A binder for this winged helix-turn-helix domain-containing protein, from an unclassified Alteromonas, has to suit a chemically mixed surface. Strands offer small nonpolar side chains alongside polar groups, with several arginines nearby. Covering the greasy parts must not leave a charge or a hydrogen-bonding group buried without a partner. Every structure and effect described here is a prediction, and none rests on binding measurements.

Target sequence: MNKRTLPRQEQSTPHSIASSTLRDRQKIVEQLRKTKTNTIYFREKLGLISPAPRIKELRERGFVIATTPINARSQDGRLHRNVAEYCLISEPTTSSGECSKG

Starting binder: QEEEEEEDYEEMLQELKESAEALDMVLRRAQQSGGDPDYIEYLERLKEQTERNIEEIERRLRARRR

Predicted starting complex, target first:
């Protein structure tokens, strides 16, 4: 009779905030690959209240992201002026970062 | 009516300056390595537009101080 004890992985730590930040950056990159995207969209559709710190982190990691001030309307119909719109110009990996066709 | 959305003007100016620096860096690298001329032209337009946006924000900040 074989007695075998498998090693247990203990990954149920309560410190998942760091992976949440990583996921937020991933969401931003995935969204910007599709189209240029403003802060109102990130907040209302992606749940990112303030994408600016994540954009700064992405720039530090070698992403080239352009910022443009625009006017954007929120879901409640309010017009917001001086909203940051982000466009992904280049990624640090070898993938060609062509802006979308259009 | 006091709209406080102008607090973002100074943060926007900072973001635009960082954007212009990043575009200038990528533009110089593309020119040095003989990059695609259409891509270089696109970067030049983005940098130019970013510089115009900087001037616009600075103009609005000056107008608000009057």
């Amino acid at each position: 009779m074989n007695k075998r004890t498998l090693p247990r992985q203990e990954q149920s730590t309560p410190h998942s905030i760091a992976s949440s930040t990583l996921r937020d950056r991933q969401k931003i990159v995935e969204q910007l690959r599709k189209t240029k995207t403003n802060t109102i969209y990130f907040r209302e559709k992606l749940g990112l209240i303030s994408p600016a710190p994540r954009i700064k982190e992405l720039r530090e990691r070698g992403f080239v992201i352009a910022t443009t001030p625009i006017n954007a309307r929120s879901q409640d119909g309010r017009l917001h002026r001086n909203v940051a719109e982000y466009c992904l110009i280049s990624e640090p990996t070898t993938s060609s970062g062509e802006c979308s066709k259009g | 009516q006091e709209e406080e959305e102008e607090e973002d003007y100074e943060e926007m100016l900072q973001e635009l300056k960082e954007s212009a620096e990043a575009l200038d860096m990528v533009l110089r690298r593309a020119q040095q390595s003989g990059g695609d001329p259409d891509y270089i032209e696109y970067l030049e337009r983005l940098k130019e537009q970013t510089e115009r946006n900087i001037e616009e924000i600075e103009r609005r900040l000056r107008a608000r101080r009057r």

The binder has two helices and an acidic N-terminal tail. Each step mutates the baseline, the best design so far, and is compared with it. Mutations always refer to the binder, and target residues are marked as such.

The first step is E15F/L16Q, in helix 1, where E15 hydrogen-bonds to target Y86 and L16 rests on target T67. The pair is predicted to diminish binding greatly. F15 lies against T67 without the hydrogen bond, while Q16 bonds to the T67 backbone and touches target P69. Swapping the polar and nonpolar positions probably mismatches this patch, despite new salt bridges from the tail.

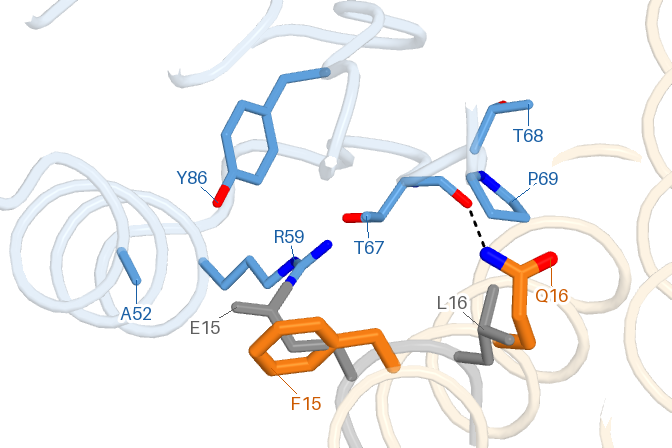
E15F/L16Q near target T67, P69 and Y86, with old side chains gray, new ones orange and target residues blue. Here and below, any dashes link polar atoms that lie close in one sampled model; some don't hold up in repeat predictions, and the text doesn't count them.

Next comes S19Y/L23A/Y39T. S19 sits on target A66 and hydrogen-bonds to the backbone of target T67, while L23 and Y39 only graze the target near I89. This is predicted to diminish binding. Y19 spreads over target V64, I65 and A66 without the backbone bond, A23 and T39 make no lasting contact, and the binder shifts. The ring may be too large for the serine's space.

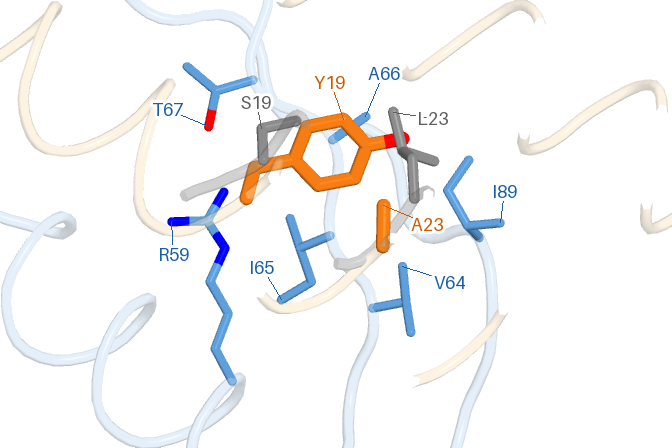
S19Y/L23A beside target V64, I65, A66 and T67.

E18D/V26Y alters two helix 1 residues: E18, which brushes target R59, and V26, which lies on target V64. Together they are predicted to boost binding, and both carry forward. D18 settles against R59, Y26 extends from V64 to target I89 and S90, and binder Y9 gains a hydrogen bond to target N82. The ring plausibly covers nonpolar surface beyond valine's reach, though either mutation could be responsible.

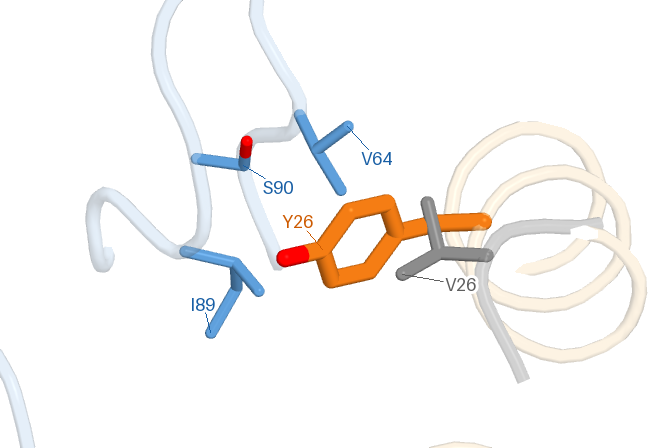
V26Y with target V64, I89 and S90.

In E11R/L43Q, both old residues are marginal, E11 near target A52 and L43 near target I89. The step is predicted to diminish binding. R11 finds no stable partner, Q43 meets I89, and the bond from Y9 to target N82 disappears. An added positive charge may suit this arginine-rich site poorly, as may an amide against isoleucine.

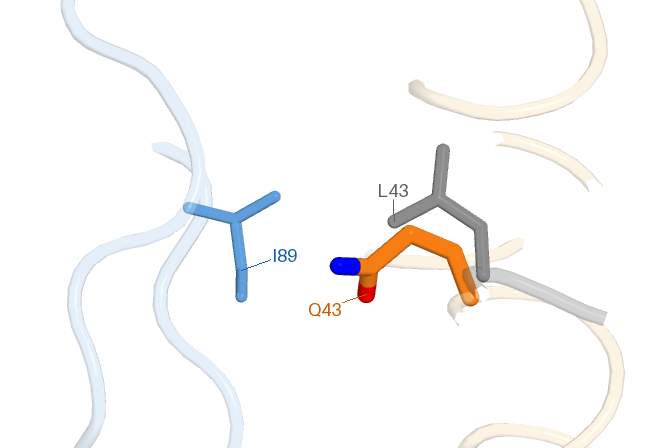
L43Q next to target I89.

E15K/N53M replaces the glutamate that touches target A52 and bonds to target Y86, along with a helix 2 asparagine on target P69. The change is predicted to diminish binding. M53 keeps the proline contact, but K15 only skims the surface, and L16 and D18 lose their hold. Lysine cannot accept a hydrogen bond and may be repelled by nearby target R59.

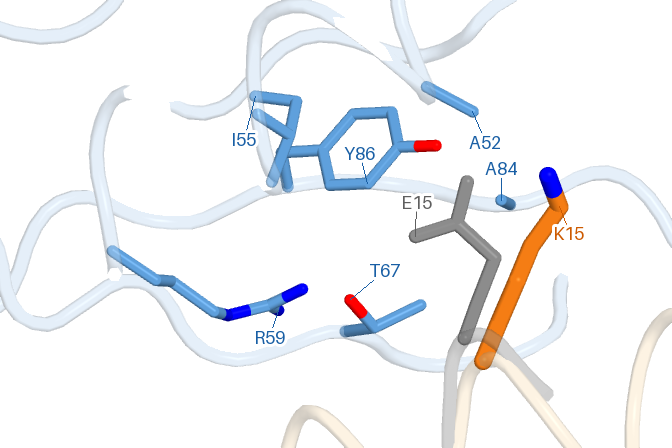
E15K among target A52, R59, T67 and Y86.

Y9L/E15Q/R60Q changes that glutamate again, together with Y9, bonded to target N82, and R60, which just reaches N82. The trio is predicted to boost binding and joins the baseline. Q15 hydrogen-bonds to the target's A52 backbone, R59 and T67 while still resting on Y86. L9 lies against N82, Q60 bonds to it, and the tail gains contacts with target R78 and H80. An amide both donates and accepts hydrogen bonds, which likely suits position 15, but its contribution is not isolated.

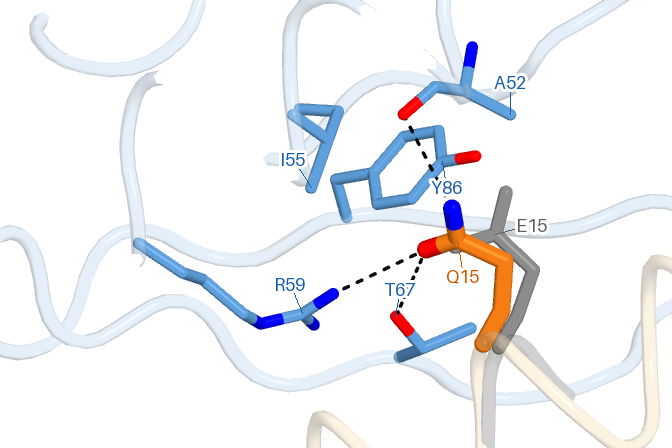
E15Q with target A52, R59, T67 and Y86.

E4F/S19I involves a tail residue on target L79 and the serine bonded to the target T67 backbone. It is predicted to diminish binding sharply. No reliable bound arrangement emerges, so the new contacts are unknown. Branched isoleucine has no hydroxyl and could crowd the strand, although F4 may also contribute.

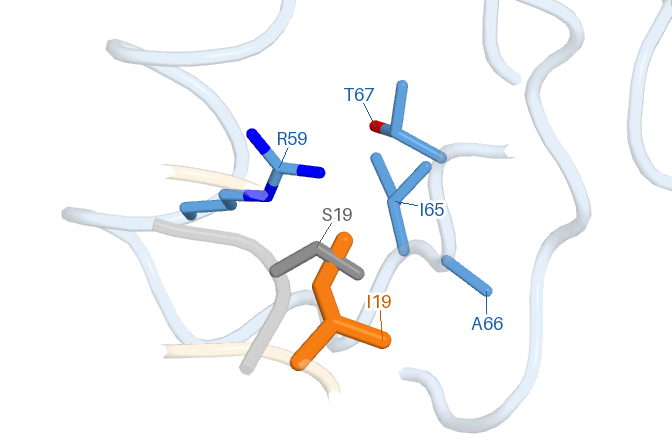
S19I beside target A66 and T67.

The next step is E5D/E7K/M12Q/Y39A. In the tail, E5 and E7 form salt bridges with target R78 and R43, respectively. M12 covers target P69, N82, V83 and A84, and Y39 grazes target I89. The set is predicted to diminish binding severely. D5, K7 and A39 have no lasting contacts, and Q12 scarcely reaches the methionine's patch. Reversing the charge that faced R43 and making position 12 polar are both plausible causes.

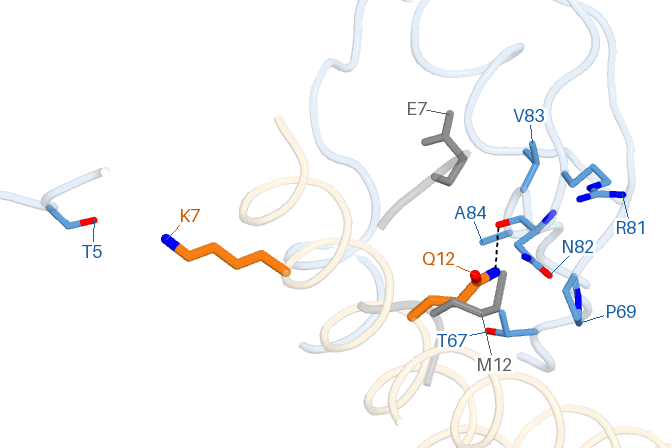
M12Q/E7K with target P69, N82, V83 and A84.

E5W/L23V/L46Y/I57Q replaces the glutamate paired with target R78, two leucines on target A66 and an isoleucine on target N82. These mutations are predicted to diminish binding. W5 lies on target R78 and H80 without a salt bridge, and V23 pulls back. Y46 bonds to the target T67 backbone and Q57 to N82, but L9 and Q60 lose N82. The new bonds seem not to repay the disturbed packing.

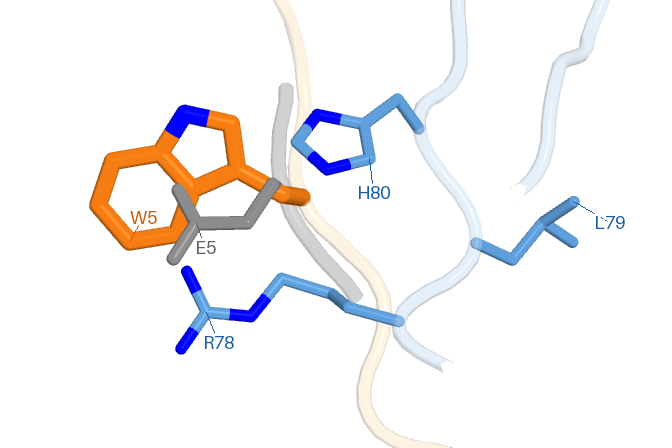
E5W against target R78, L79 and H80.

E5R/E6N stays within the tail. Besides its salt bridge, E5 makes backbone bonds to target L79 and R81, which leaves E6 at the fringe of target R81 and N82. Predicted binding is essentially unchanged, and the baseline stays. Neither new residue holds the target, and E4 and E7 lose contacts too. The E5 interactions therefore appear dispensable.

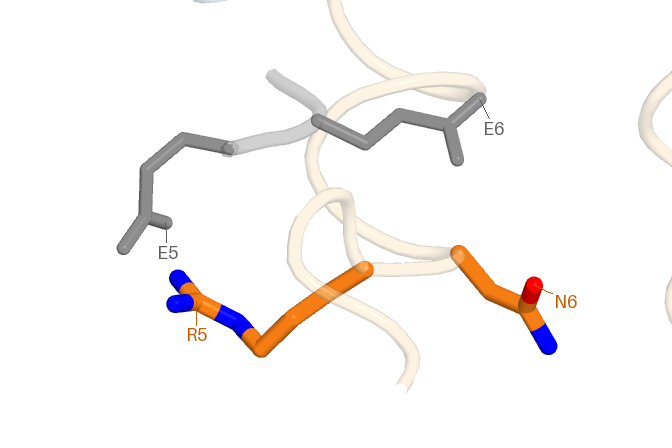
E5R/E6N, with the old binder laid onto the new pose and no target residue near enough to draw.

E3K/E6W/L16R/Q60L changes the peripheral E6 and three contacting residues: E3 paired with target R78, L16 on target T67 and Q60 bonded to target N82. The combination is predicted to diminish binding drastically, and the model cannot place the binder with confidence. Arginine at 16 would push a charge into a packed part of the interface, though the other mutations may share the blame.

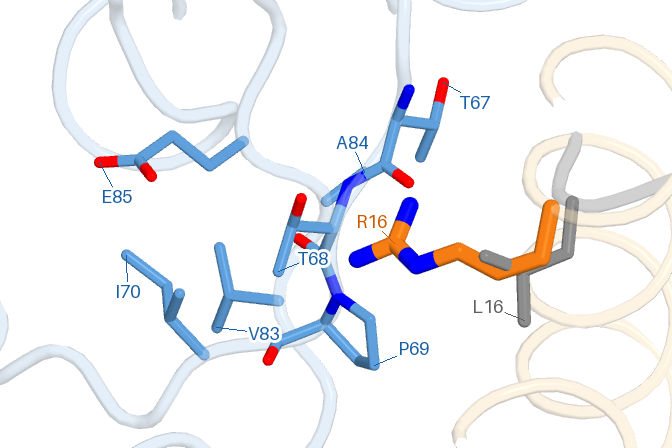
L16R near target T67, P69 and A84, with the variant laid onto the earlier design's pose.

In E7Q/L46H, the glutamate pairs with target R43 and bonds to target H80 and R81, and the leucine covers target A66 and I89. The step is predicted to diminish binding. Q7 detaches and neighboring tail contacts go with it. H46 touches target C87 and I89 instead, and binder R64 comes close to the like-charged target R81. Losing the acid at 7 or the nonpolar cover on A66 could each explain this.

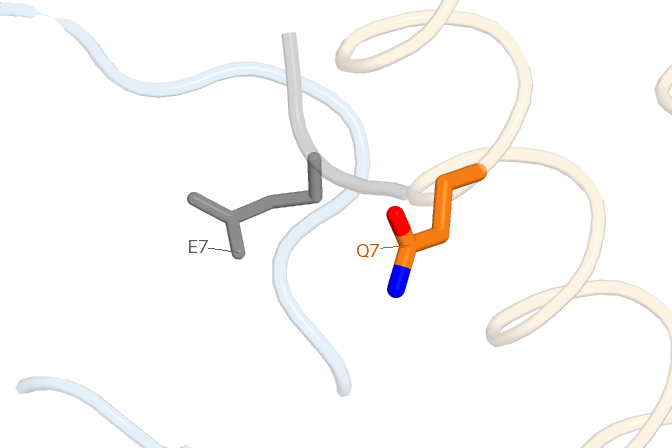
E7Q, with the old binder laid onto the new pose and no target residue within drawing range.

L9M/Q15H/L16V alters L9 on target N82, Q15 with its hydrogen-bond network and L16 on target T67. It is predicted to diminish binding substantially. M9 and V16 make only glancing contact, and H15 merely rests on target A52. A rigid ring probably cannot reproduce glutamine's bonding geometry, and valine may be too short to replace leucine.

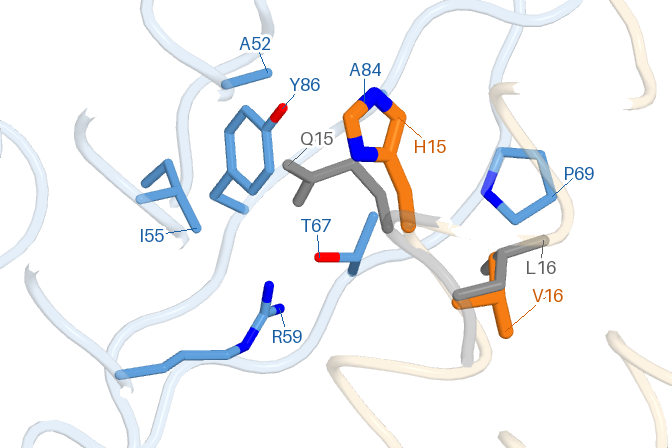
Q15H/L16V with target A52, R59, T67 and Y86.

E6L/E11G/L16D/T50I takes in E11 on target A52, L16 on target T67 and the lightly engaged E6 and T50. This is predicted to diminish binding heavily, with no dependable complex to inspect. Aspartate at 16 would be costly to bury, and glycine at 11 may loosen the helix. Every replacement of L16 has accompanied a large predicted loss, though none was made alone.

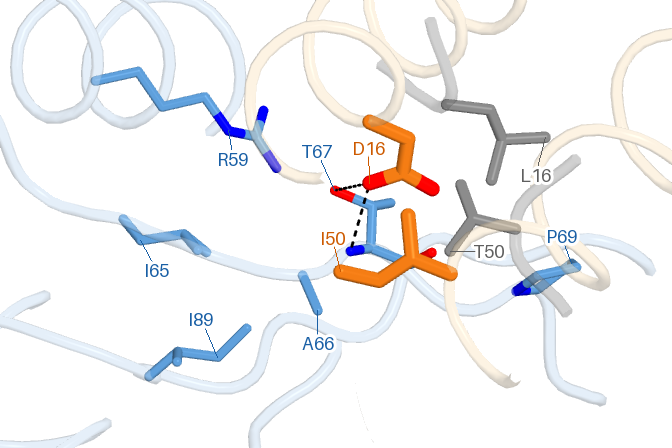
L16D/T50I near target A66, T67 and P69.

E2Y/S19L/N53M replaces a glutamate paired with target R73, the serine on target A66 and T67, and the asparagine on target P69. The step is predicted to diminish binding. Y2 has no steady partner and M53 stays on P69. L19 touches target R59, A66 and T67 but lacks the backbone bond, and the binder moves. As with tyrosine and isoleucine, bulk seems a poor substitute for serine's close fit.

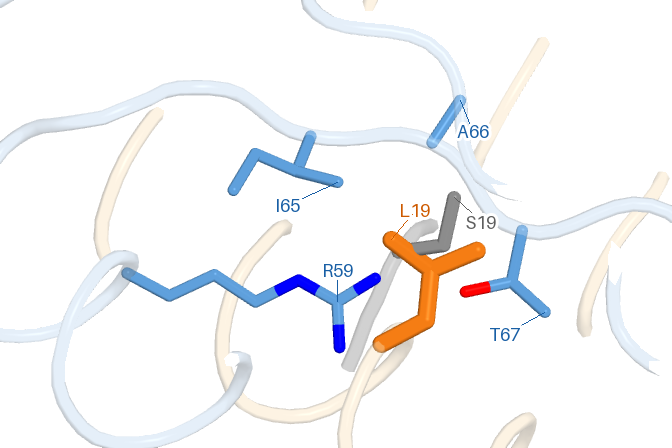
S19L with target R59, A66 and T67.

E2Q/M12L/Y39E/E55R changes the glutamate paired with target R73 and the methionine over target P69, N82, V83 and A84. Y39 hardly reaches the target, and E55 has no regular contact. The set is predicted to boost binding and becomes the baseline. Of the new residues only L12 engages the target, at P69, N82 and A84, and E5 loses its salt bridge to target R78. Leucine may fit the patch with less flexibility than methionine, but the contacts do not clearly explain the gain.

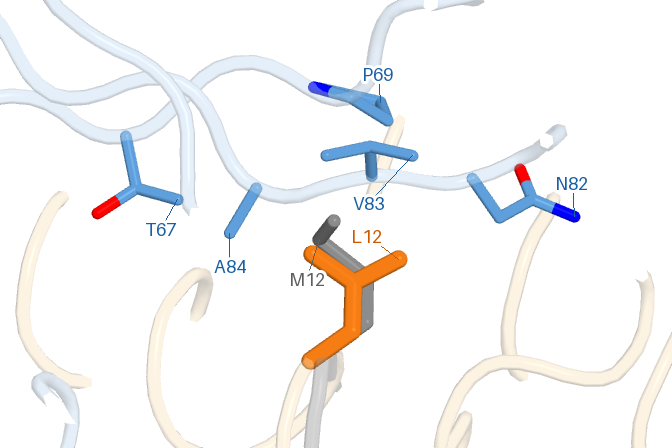
M12L over target P69, N82 and A84.

Q49R/E56N changes two helix 2 residues with no persistent target contact. Predicted binding stays about level, and the baseline is kept. The new side chains also remain clear of the target, which probably explains the tolerance.

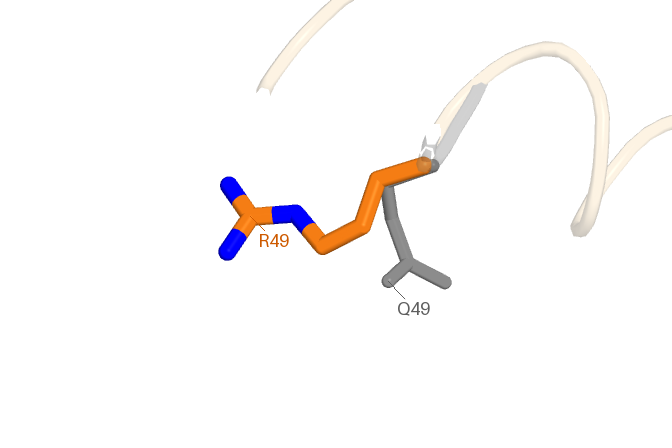
Q49R, with no target residue close enough to show.

The best design overall carries E2Q/Y9L/M12L/E15Q/E18D/V26Y/Y39E/E55R/R60Q. It is predicted to bind far better than the starting binder, with a confidently modelled interface.

Final binder: QQEEEEEDLEELLQQLKDSAEALDMYLRRAQQSGGDPDEIEYLERLKEQTERNIREIERQLRARRR

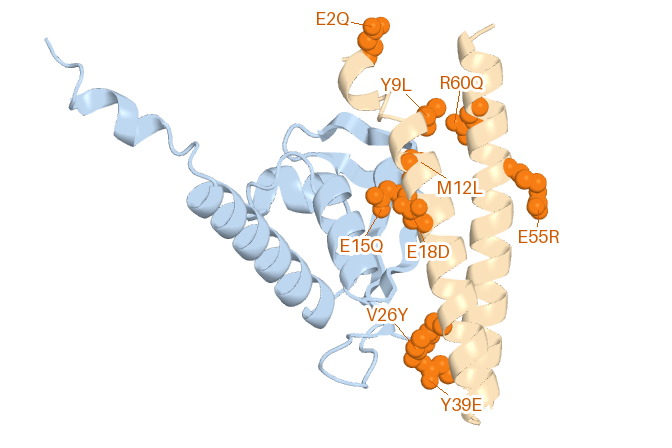
The final complex, with the target pale blue, the binder pale orange and side chains that differ from the start as orange spheres.

The predictions favor an interface carried mainly by helix 1, although grouped mutations leave individual contributions uncertain. They favor leucine at 12 and 16 over target P69, A84 and T67, glutamine at 15 to bond with target A52 and R59, and a small serine at 19 for the T67 backbone. Further along, the preferred designs have aspartate at 18 by target R59, leucines at 23 and 46 on target A66, and tyrosine at 26 across target V64 and I89. At the other end, L9 and Q60 meet target N82, N53 rests on target P69, and E7 pairs with target R43, while the tail's contacts with target R78 appear optional. The predictions argue against bulk at 19, polar or charged replacements at 12 and 16, a ring or lysine at 15, and removing the acid at 7.